# Side-chain changes in a nanobody designed against a metallo-beta-lactamase domain

The target is a metallo-beta-lactamase domain-containing protein from Chthoniobacter.

Target sequence: MSKSCADEFHQLRPDLFLWQAYEKAVKTDLTCCACRTEKGFVFVDPIPLRKDAEAELLAIAPPRAIILTSGNHERAAEDYRKRYSIPIYAHADAAAEFSLTPDHTVADGDTVLDEFTVLTIPGAAAGEIALHRGDAVHLGDALIHLPPYGFALLPDKYCTDPKEMRQALGKLLRIPFELLTFAHGLPIVAHARQRLAQLLA

Starting nanobody (VHH), numbered sequentially along the chain: EVQLQASGGGLVQAGGSLRLSCAASRSIISKYNSGWYRQAPGKQRELVASITLRGETDYPDSVKGRFAISRDNAENTVYLQMNSLKPEDTAVYYCNTERGFERNFWGQGTQVTVSS

In silico complex, binder last:
Amino acid sequence: MSKSCADEFHQLRPDLFLWQAYEKAVKTDLTCCACRTEKGFVFVDPIPLRKDAEAELLAIAPPRAIILTSGNHERAAEDYRKRYSIPIYAHADAAAEFSLTPDHTVADGDTVLDEFTVLTIPGAAAGEIALHRGDAVHLGDALIHLPPYGFALLPDKYCTDPKEMRQALGKLLRIPFELLTFAHGLPIVAHARQRLAQLLA
Amino acid sequence: EVQLQASGGGLVQAGGSLRLSCAASRSIISKYNSGWYRQAPGKQRELVASITLRGETDYPDSVKGRFAISRDNAENTVYLQMNSLKPEDTAVYYCNTERGFERNFWGQGTQVTVSS
Repeated sequence: MSKSCADEFHQLRPDLFLWQAYEKAVKTDLTCCACRTEKGFVFVDPIPLRKDAEAELLAIAPPRAIILTSGNHERAAEDYRKRYSIPIYAHADAAAEFSLTPDHTVADGDTVLDEFTVLTIPGAAAGEIALHRGDAVHLGDALIHLPPYGFALLPDKYCTDPKEMRQALGKLLRIPFELLTFAHGLPIVAHARQRLAQLLA
Repeated sequence: EVQLQASGGGLVQAGGSLRLSCAASRSIISKYNSGWYRQAPGKQRELVASITLRGETDYPDSVKGRFAISRDNAENTVYLQMNSLKPEDTAVYYCNTERGFERNFWGQGTQVTVSS
């Protein structure tokens, strides 16, 4: 069955690009980003992008790797891996939910691809992680930015342990960041740590 | 890919009981939220029972006390026990499993007909 494909990407920072598409089968927006590093783009939870937009993106820098933040976010990762011969990184518990096998597994506190610090978010989906790079944090499902919820925690019904997840998200307040990206919804592009502190209060 | 097979529908007299089954193609029921929905002719599909991955159940007032959702993780199956059936319970019944916002799977419907 054909998956939704984003028509365009948006540049948020010199090194951060984002695209989003509405997925009719689940009636929700799917969001992903590409982080430009010196060695190329790292895709986080990639969904399909229209071929001409993808070509425009990759004219800026070559593809380098894929990181998946959740067992729910296999998405288009295999298509990107095959097309560009780039590795997939994921937490082992998330990988157990995939039909693909990642090239590398990651754990809490790891530095991945020289630039990303992995923070596990227990209590969300199995193997969910957040990624910290520069002044940005990239979330899986533990935080969303979707109507009608707005900026919110993952609804309790989707959490393996909502209390544990809330505690894990509190750890993010110990690191400096200004920007949050989500797998579901548009980013918060400034003052994101303050917004998170208010959400968790 | 998760496939769901719903079964157990049929014709039953008012006041009777039926048990619907929803078998998943993979061992996933303990990790997913599950639900039963129904749709009568000319009506919108409505939720009649839900069970979260943690085992918490919920029901609308129209069926509360008469319907019970349960699961068997070893058999990878979700059940709907329907008691004290009424003609207004006549509908096609569907099972659903979901996890997060983007893993959402539906079974084919099974007809339940309650005669007066």

All structures and binding outcomes here are computed predictions, and none comes from an assay.

## Step 1: L53F

The predicted affinity for L53F, in the binder's CDR2, is essentially unaltered. Leu53 rests against target Cys159, and the larger phenylalanine also reaches Thr160 in the same loop. The extra surface appears to add little, and the starting design remains the reference.

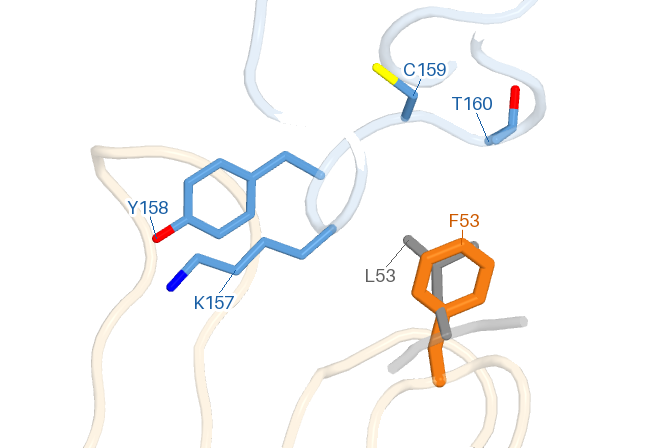
L53F beside target Lys157, Tyr158, Cys159 and Thr160, with the old side chain gray, the new one orange and target residues blue. The close-ups each come from a single predicted structure, whose polar contacts are dashed; the text goes by what most predictions agree on, which may be fewer bonds.

## Step 2: F101L

The sequence containing F101L, in CDR3, is predicted to bind more tightly. Binder Phe101 spreads over a largely hydrophobic target patch of Ile144, Leu146, Tyr149, Leu154, Pro155, Tyr158 and His184. Leucine keeps only Leu154, Tyr158 and His184, while binder Arg99 and Asn104 gain packing against target Asn72 and Val26, respectively. The smaller side chain may let the surrounding loop settle more comfortably. This design becomes the reference.

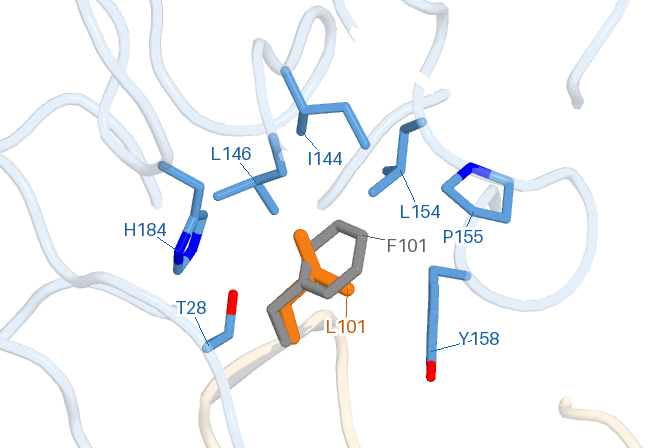
F101L among target Ile144, Leu146, Leu154, Pro155, Tyr158 and His184.

## Step 3: R54I and L101Q

If R54I and L101Q are made, the binder is expected to bind far worse. In the reference, binder Arg54 hydrogen-bonds to the backbone of target Asp156 and Cys159, and binder Leu101 lies on the hydrophobic patch. Isoleucine's side chain cannot form those bonds, and glutamine brings a polar amide to a nonpolar surface. Either could be responsible, but the variant cannot be placed reliably on the target. Neither mutation is kept.

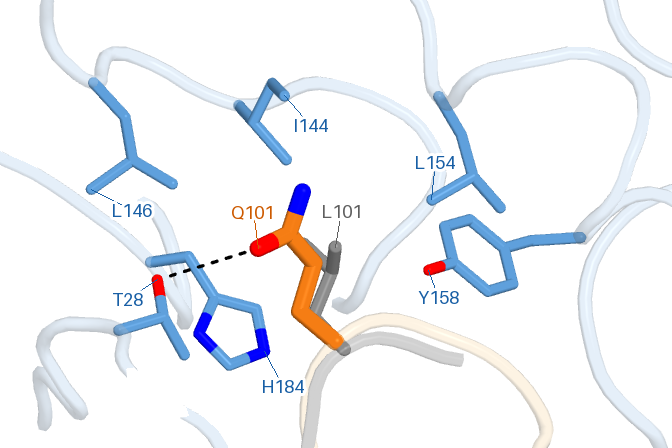
L101Q near target Ile144, Leu146, Leu154, Tyr158 and His184.

## Step 4: G100I and E102S

In short, the prediction for G100I with E102S is much poorer binding. Binder Gly100 only grazes target Asn72, Asp141 and Tyr158, whereas binder Glu102 hydrogen-bonds to target His73 and His184 and forms a salt bridge with Arg75. No dependable pose emerges for the variant. Serine is probably too short for that network and lacks the charge, while beta-branched isoleucine may strain CDR3. The reference stands.

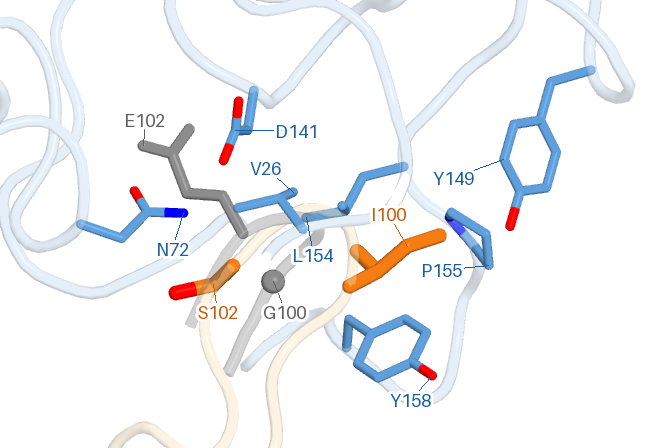
G100I and E102S with target Val26, Asn72, Asp141, Leu154 and Tyr158.

## Step 5: G100F

Against the reference, G100F is computed to bind more strongly. Where glycine offers almost no contact, binder Phe100 lies against target Asp141, Ile144, Leu154, Pro155, Tyr158 and His184, and its backbone hydrogen-bonds to Asn72. The ring plausibly fills unused space.

CDR1 contacts change too: binder Arg26 gains a hydrogen bond to the backbone of target Phe98, and binder Tyr32 gains one to target Glu97, which loses its salt bridge with binder Lys31. G100F joins F101L in the reference.

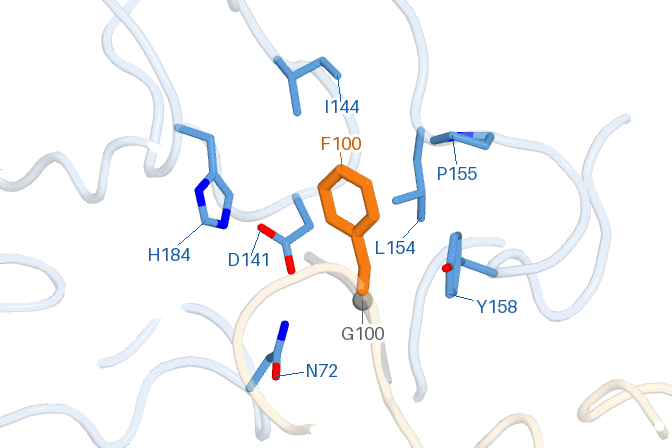
G100F among target Asn72, Asp141, Ile144, Leu154, Pro155, Tyr158 and His184.

## Step 6: L53F

The modelled affinity for L53F in this new background is about the same. Binder Leu53 now contacts target Tyr158 and Thr160, and phenylalanine adds Cys159. Meanwhile, binder Arg26 and Tyr32 lose their hydrogen bonds around target Glu97, which may offset any benefit. Leucine stays.

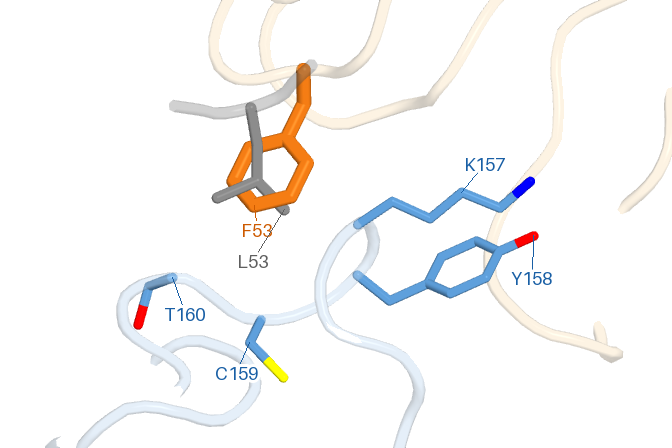
L53F alongside target Lys157, Tyr158, Cys159 and Thr160.

## Step 7: E102A

The sequence containing E102A is predicted to bind more loosely. Binder Glu102 sits against target Leu30 and His184, hydrogen-bonds to His73 and pairs with Arg75. Alanine exchanges all of this for a contact with target Asn72. The result suggests that this histidine- and arginine-lined site favors a long acidic side chain, and the reference keeps Glu102.

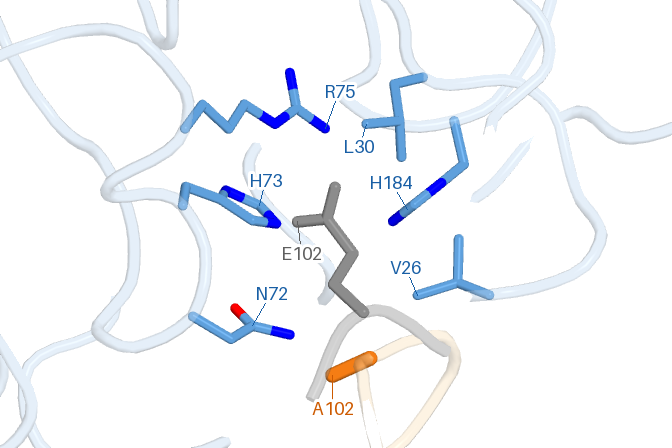
E102A with target Leu30, Asn72, His73, Arg75 and His184.

## Step 8: F100G and R103I

If F100G and R103I are made, the binder is expected to bind better. Restoring Gly100 gives up the ring's packing. Binder Arg103 hydrogen-bonds to the backbone of target Gly71 and forms a salt bridge with Glu74, whereas Ile103 simply leans on target Asn72. Binder Arg99 gains a backbone hydrogen bond to that asparagine, and binder Leu101 reaches target Ile144.

This design becomes the reference. It differs from the step 2 design only by R103I, so the gain over that design belongs to isoleucine. Perhaps arginine's polar contacts do not repay the cost of ordering and desolvating it.

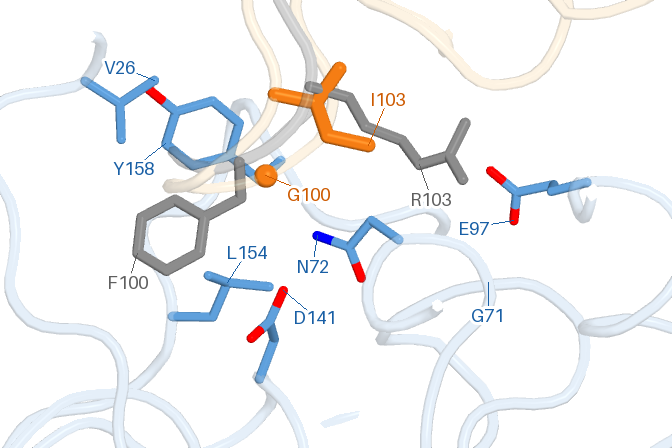
F100G and R103I near target Val26, Gly71, Asn72, Asp141 and Tyr158.

## Step 9: R26L and E98L

In brief, R26L with E98L is predicted to bind far worse. In the reference, binder Arg26 hydrogen-bonds to the backbone of target Glu97 and Phe98, while binder Glu98 pairs with target Lys157 and rests on Tyr158. Leucine side chains can supply neither polar interaction, a plausible cause of the decline. The variant's pose is too uncertain to interpret, and both mutations are dropped.

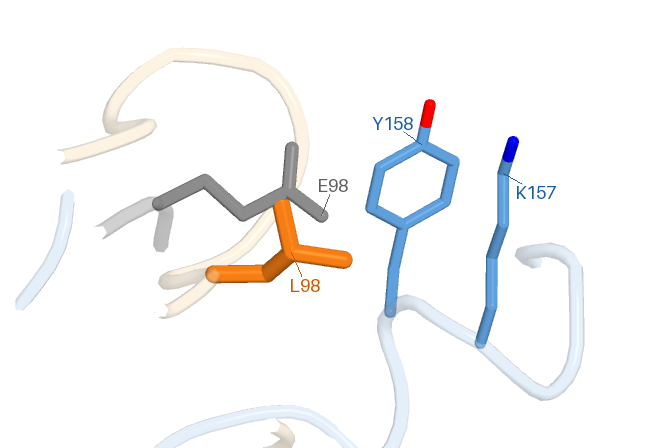
E98L beside target Lys157 and Tyr158.

## Step 10: L53I

Compared with the reference, L53I is roughly equivalent in predicted binding. Binder Leu53 touches target Tyr158, Cys159 and Thr160, and isoleucine retains only Thr160. As with phenylalanine, the precise packing here seems to matter little. The reference is unchanged.

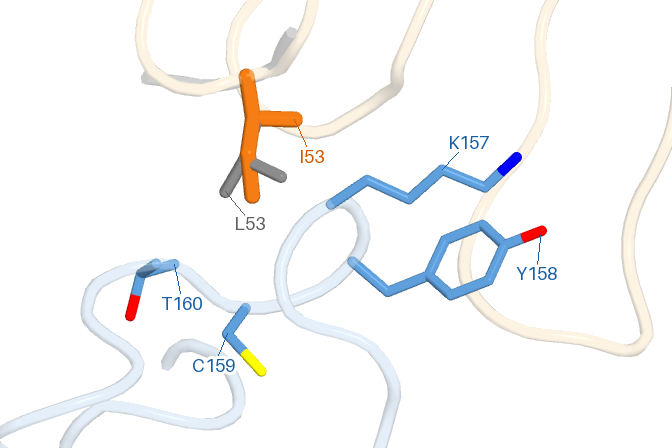
L53I next to target Lys157, Tyr158, Cys159 and Thr160.

## Step 11: R99K and L101F

The predicted affinity for R99K with L101F is compromised. Binder Lys99 preserves the salt bridge to target Glu97 and hydrogen-bonds to Asn72, but lacks arginine's bond to Ser70 and its packing against Asn72. Binder Phe101 covers more of the hydrophobic patch than leucine, yet binder Glu102 loses its bond to target His73, and binder Arg26 lets go of the target backbone. The result agrees with the preference for leucine in step 2, although lysine may contribute. Neither mutation is carried forward.

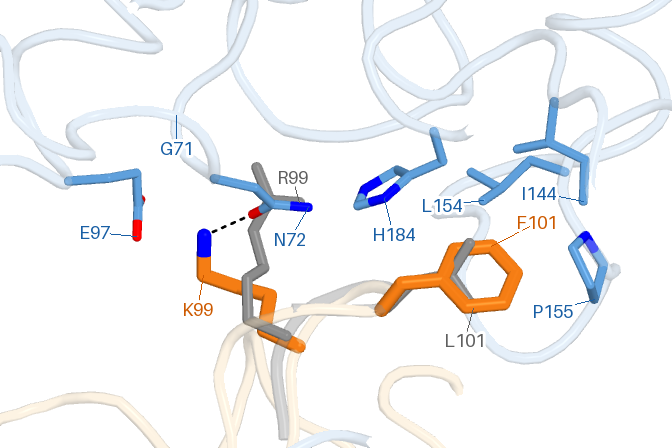
R99K and L101F with target Asn72, Glu97, Ile144, Leu154 and His184.

## Step 12: Y32R and R54Y

The sequence containing Y32R and R54Y is modelled as binding much more loosely. Binder Tyr32 scarcely reaches target Glu97, while Arg32 forms a salt bridge with it, and binder Arg26 and Lys31 lose their contacts there. Binder Tyr54 still hydrogen-bonds to the backbone of target Asp156 and Cys159, but lacks arginine's packing against Thr160 and Pro162. Competition within CDR1 or a poorer CDR2 fit could be involved, though the contacts do not fully explain so large a drop. The reference stands.

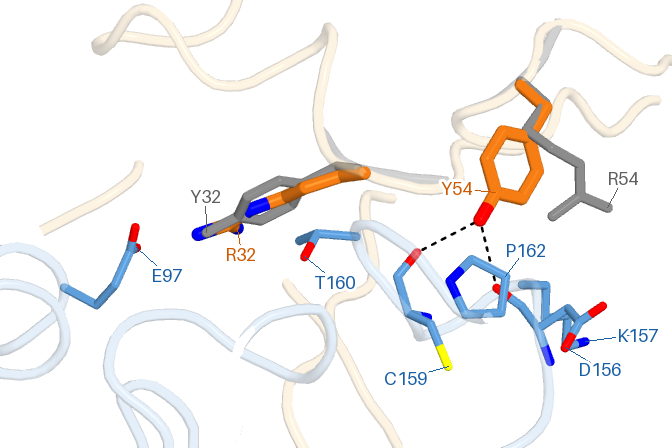
Y32R and R54Y, with the old binder laid onto the new pose, near target Glu97, Asp156, Cys159, Thr160 and Pro162.

## Step 13: E98D and R99G

If E98D and R99G are made, the binder is expected to bind far worse. Binder Asp98 hydrogen-bonds to target Tyr158 but lacks glutamate's salt bridge to Lys157. Binder Gly99 keeps only its backbone bond to target Asn72, losing Ser70 and Glu97. Nearby, binder Leu101 slips off target Leu154 and Tyr158. Removing adjacent charge pairs while adding a flexible glycine may unseat CDR3. Both mutations are discarded.

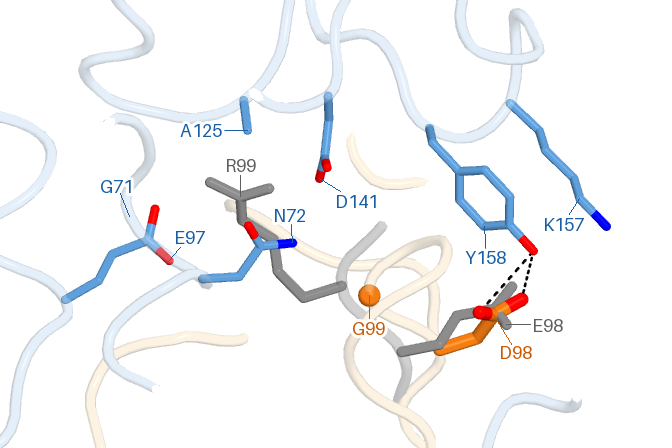
E98D and R99G with target Asn72, Glu97, Lys157 and Tyr158.

## Step 14: L53M and E98D

Put briefly, the prediction for L53M with E98D is weaker binding. Binder Met53 meets the same target residues as leucine. The shorter Asp98 again misses target Lys157 and now only brushes Tyr158. Because position 53 tolerates other hydrophobic residues, E98D is the likelier cause, though it is not tested alone. The reference is retained.

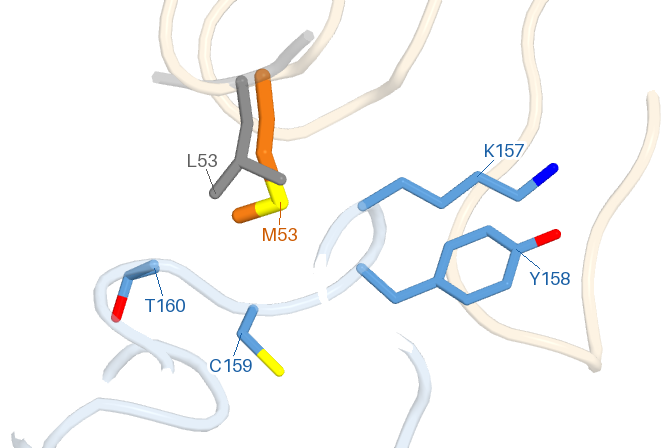
L53M beside target Lys157, Tyr158, Cys159 and Thr160.

## Step 15: L53F and R54W

Against the reference, L53F with R54W is computed to bind far more weakly. Binder Phe53 keeps target Cys159 and Thr160 but loses Tyr158. Binder Trp54 lies against target Lys157, abandoning arginine's hydrogen bonds to the backbone of Asp156 and Cys159. Binder Arg26 also loses its bonds to the target backbone. Since L53F alone is about neutral in earlier backgrounds, replacing arginine with the bulky indole probably does most of the harm. Neither mutation is kept.

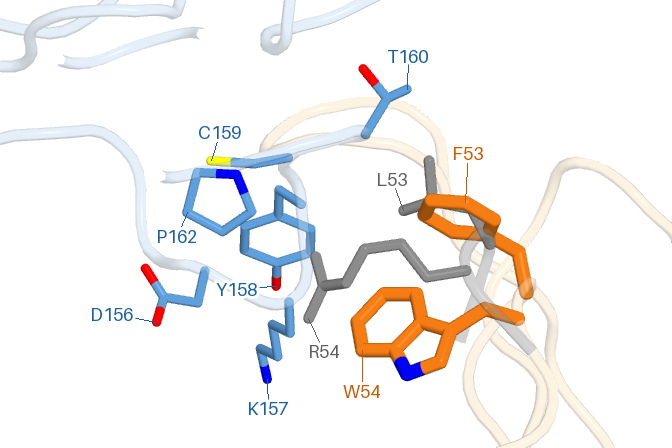
L53F and R54W with target Asp156, Lys157, Tyr158, Cys159, Thr160 and Pro162.

## What this target wants from a binder

The best design is that of step 8, which carries F101L and R103I and is predicted, with a confidently modelled interface, to bind far better than the start.

Final sequence: EVQLQASGGGLVQAGGSLRLSCAASRSIISKYNSGWYRQAPGKQRELVASITLRGETDYPDSVKGRFAISRDNAENTVYLQMNSLKPEDTAVYYCNTERGLEINFWGQGTQVTVSS

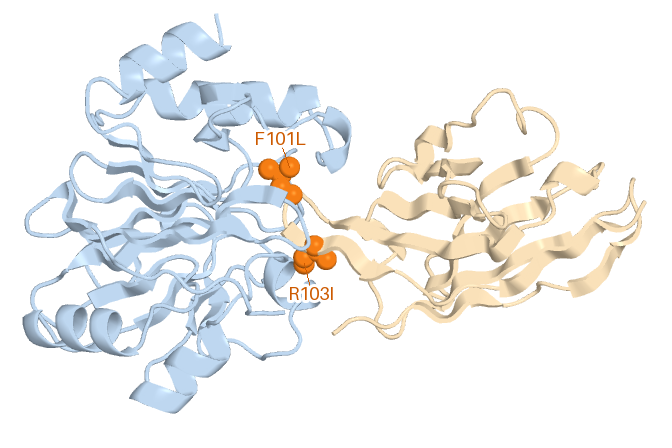
The final complex, with the target pale blue, the binder pale orange and the side chains changed by F101L and R103I as orange spheres.

The predictions favor a CDR3 that combines long charged side chains with moderately sized hydrophobic ones. Binder Glu98, Arg99 and Glu102 pair with target Lys157, Glu97 and Arg75, respectively, although only Glu102 is tested alone. Leucine is preferred to phenylalanine at binder position 101, and isoleucine to arginine at 103. Phenylalanine at 100 helps alongside Arg103 but is untested with Ile103.

Outside CDR3, the favored design uses binder Arg26 and Arg54 to hydrogen-bond to the target backbone, while position 53 accepts several hydrophobic shapes. Every variant lacking Arg54 is predicted to be far worse, though each carries a second mutation. The predictions argue against shortening or neutralizing the charged anchors, and against adding bulk for its own sake, since more contact does not always mean that a design is predicted to bind more tightly.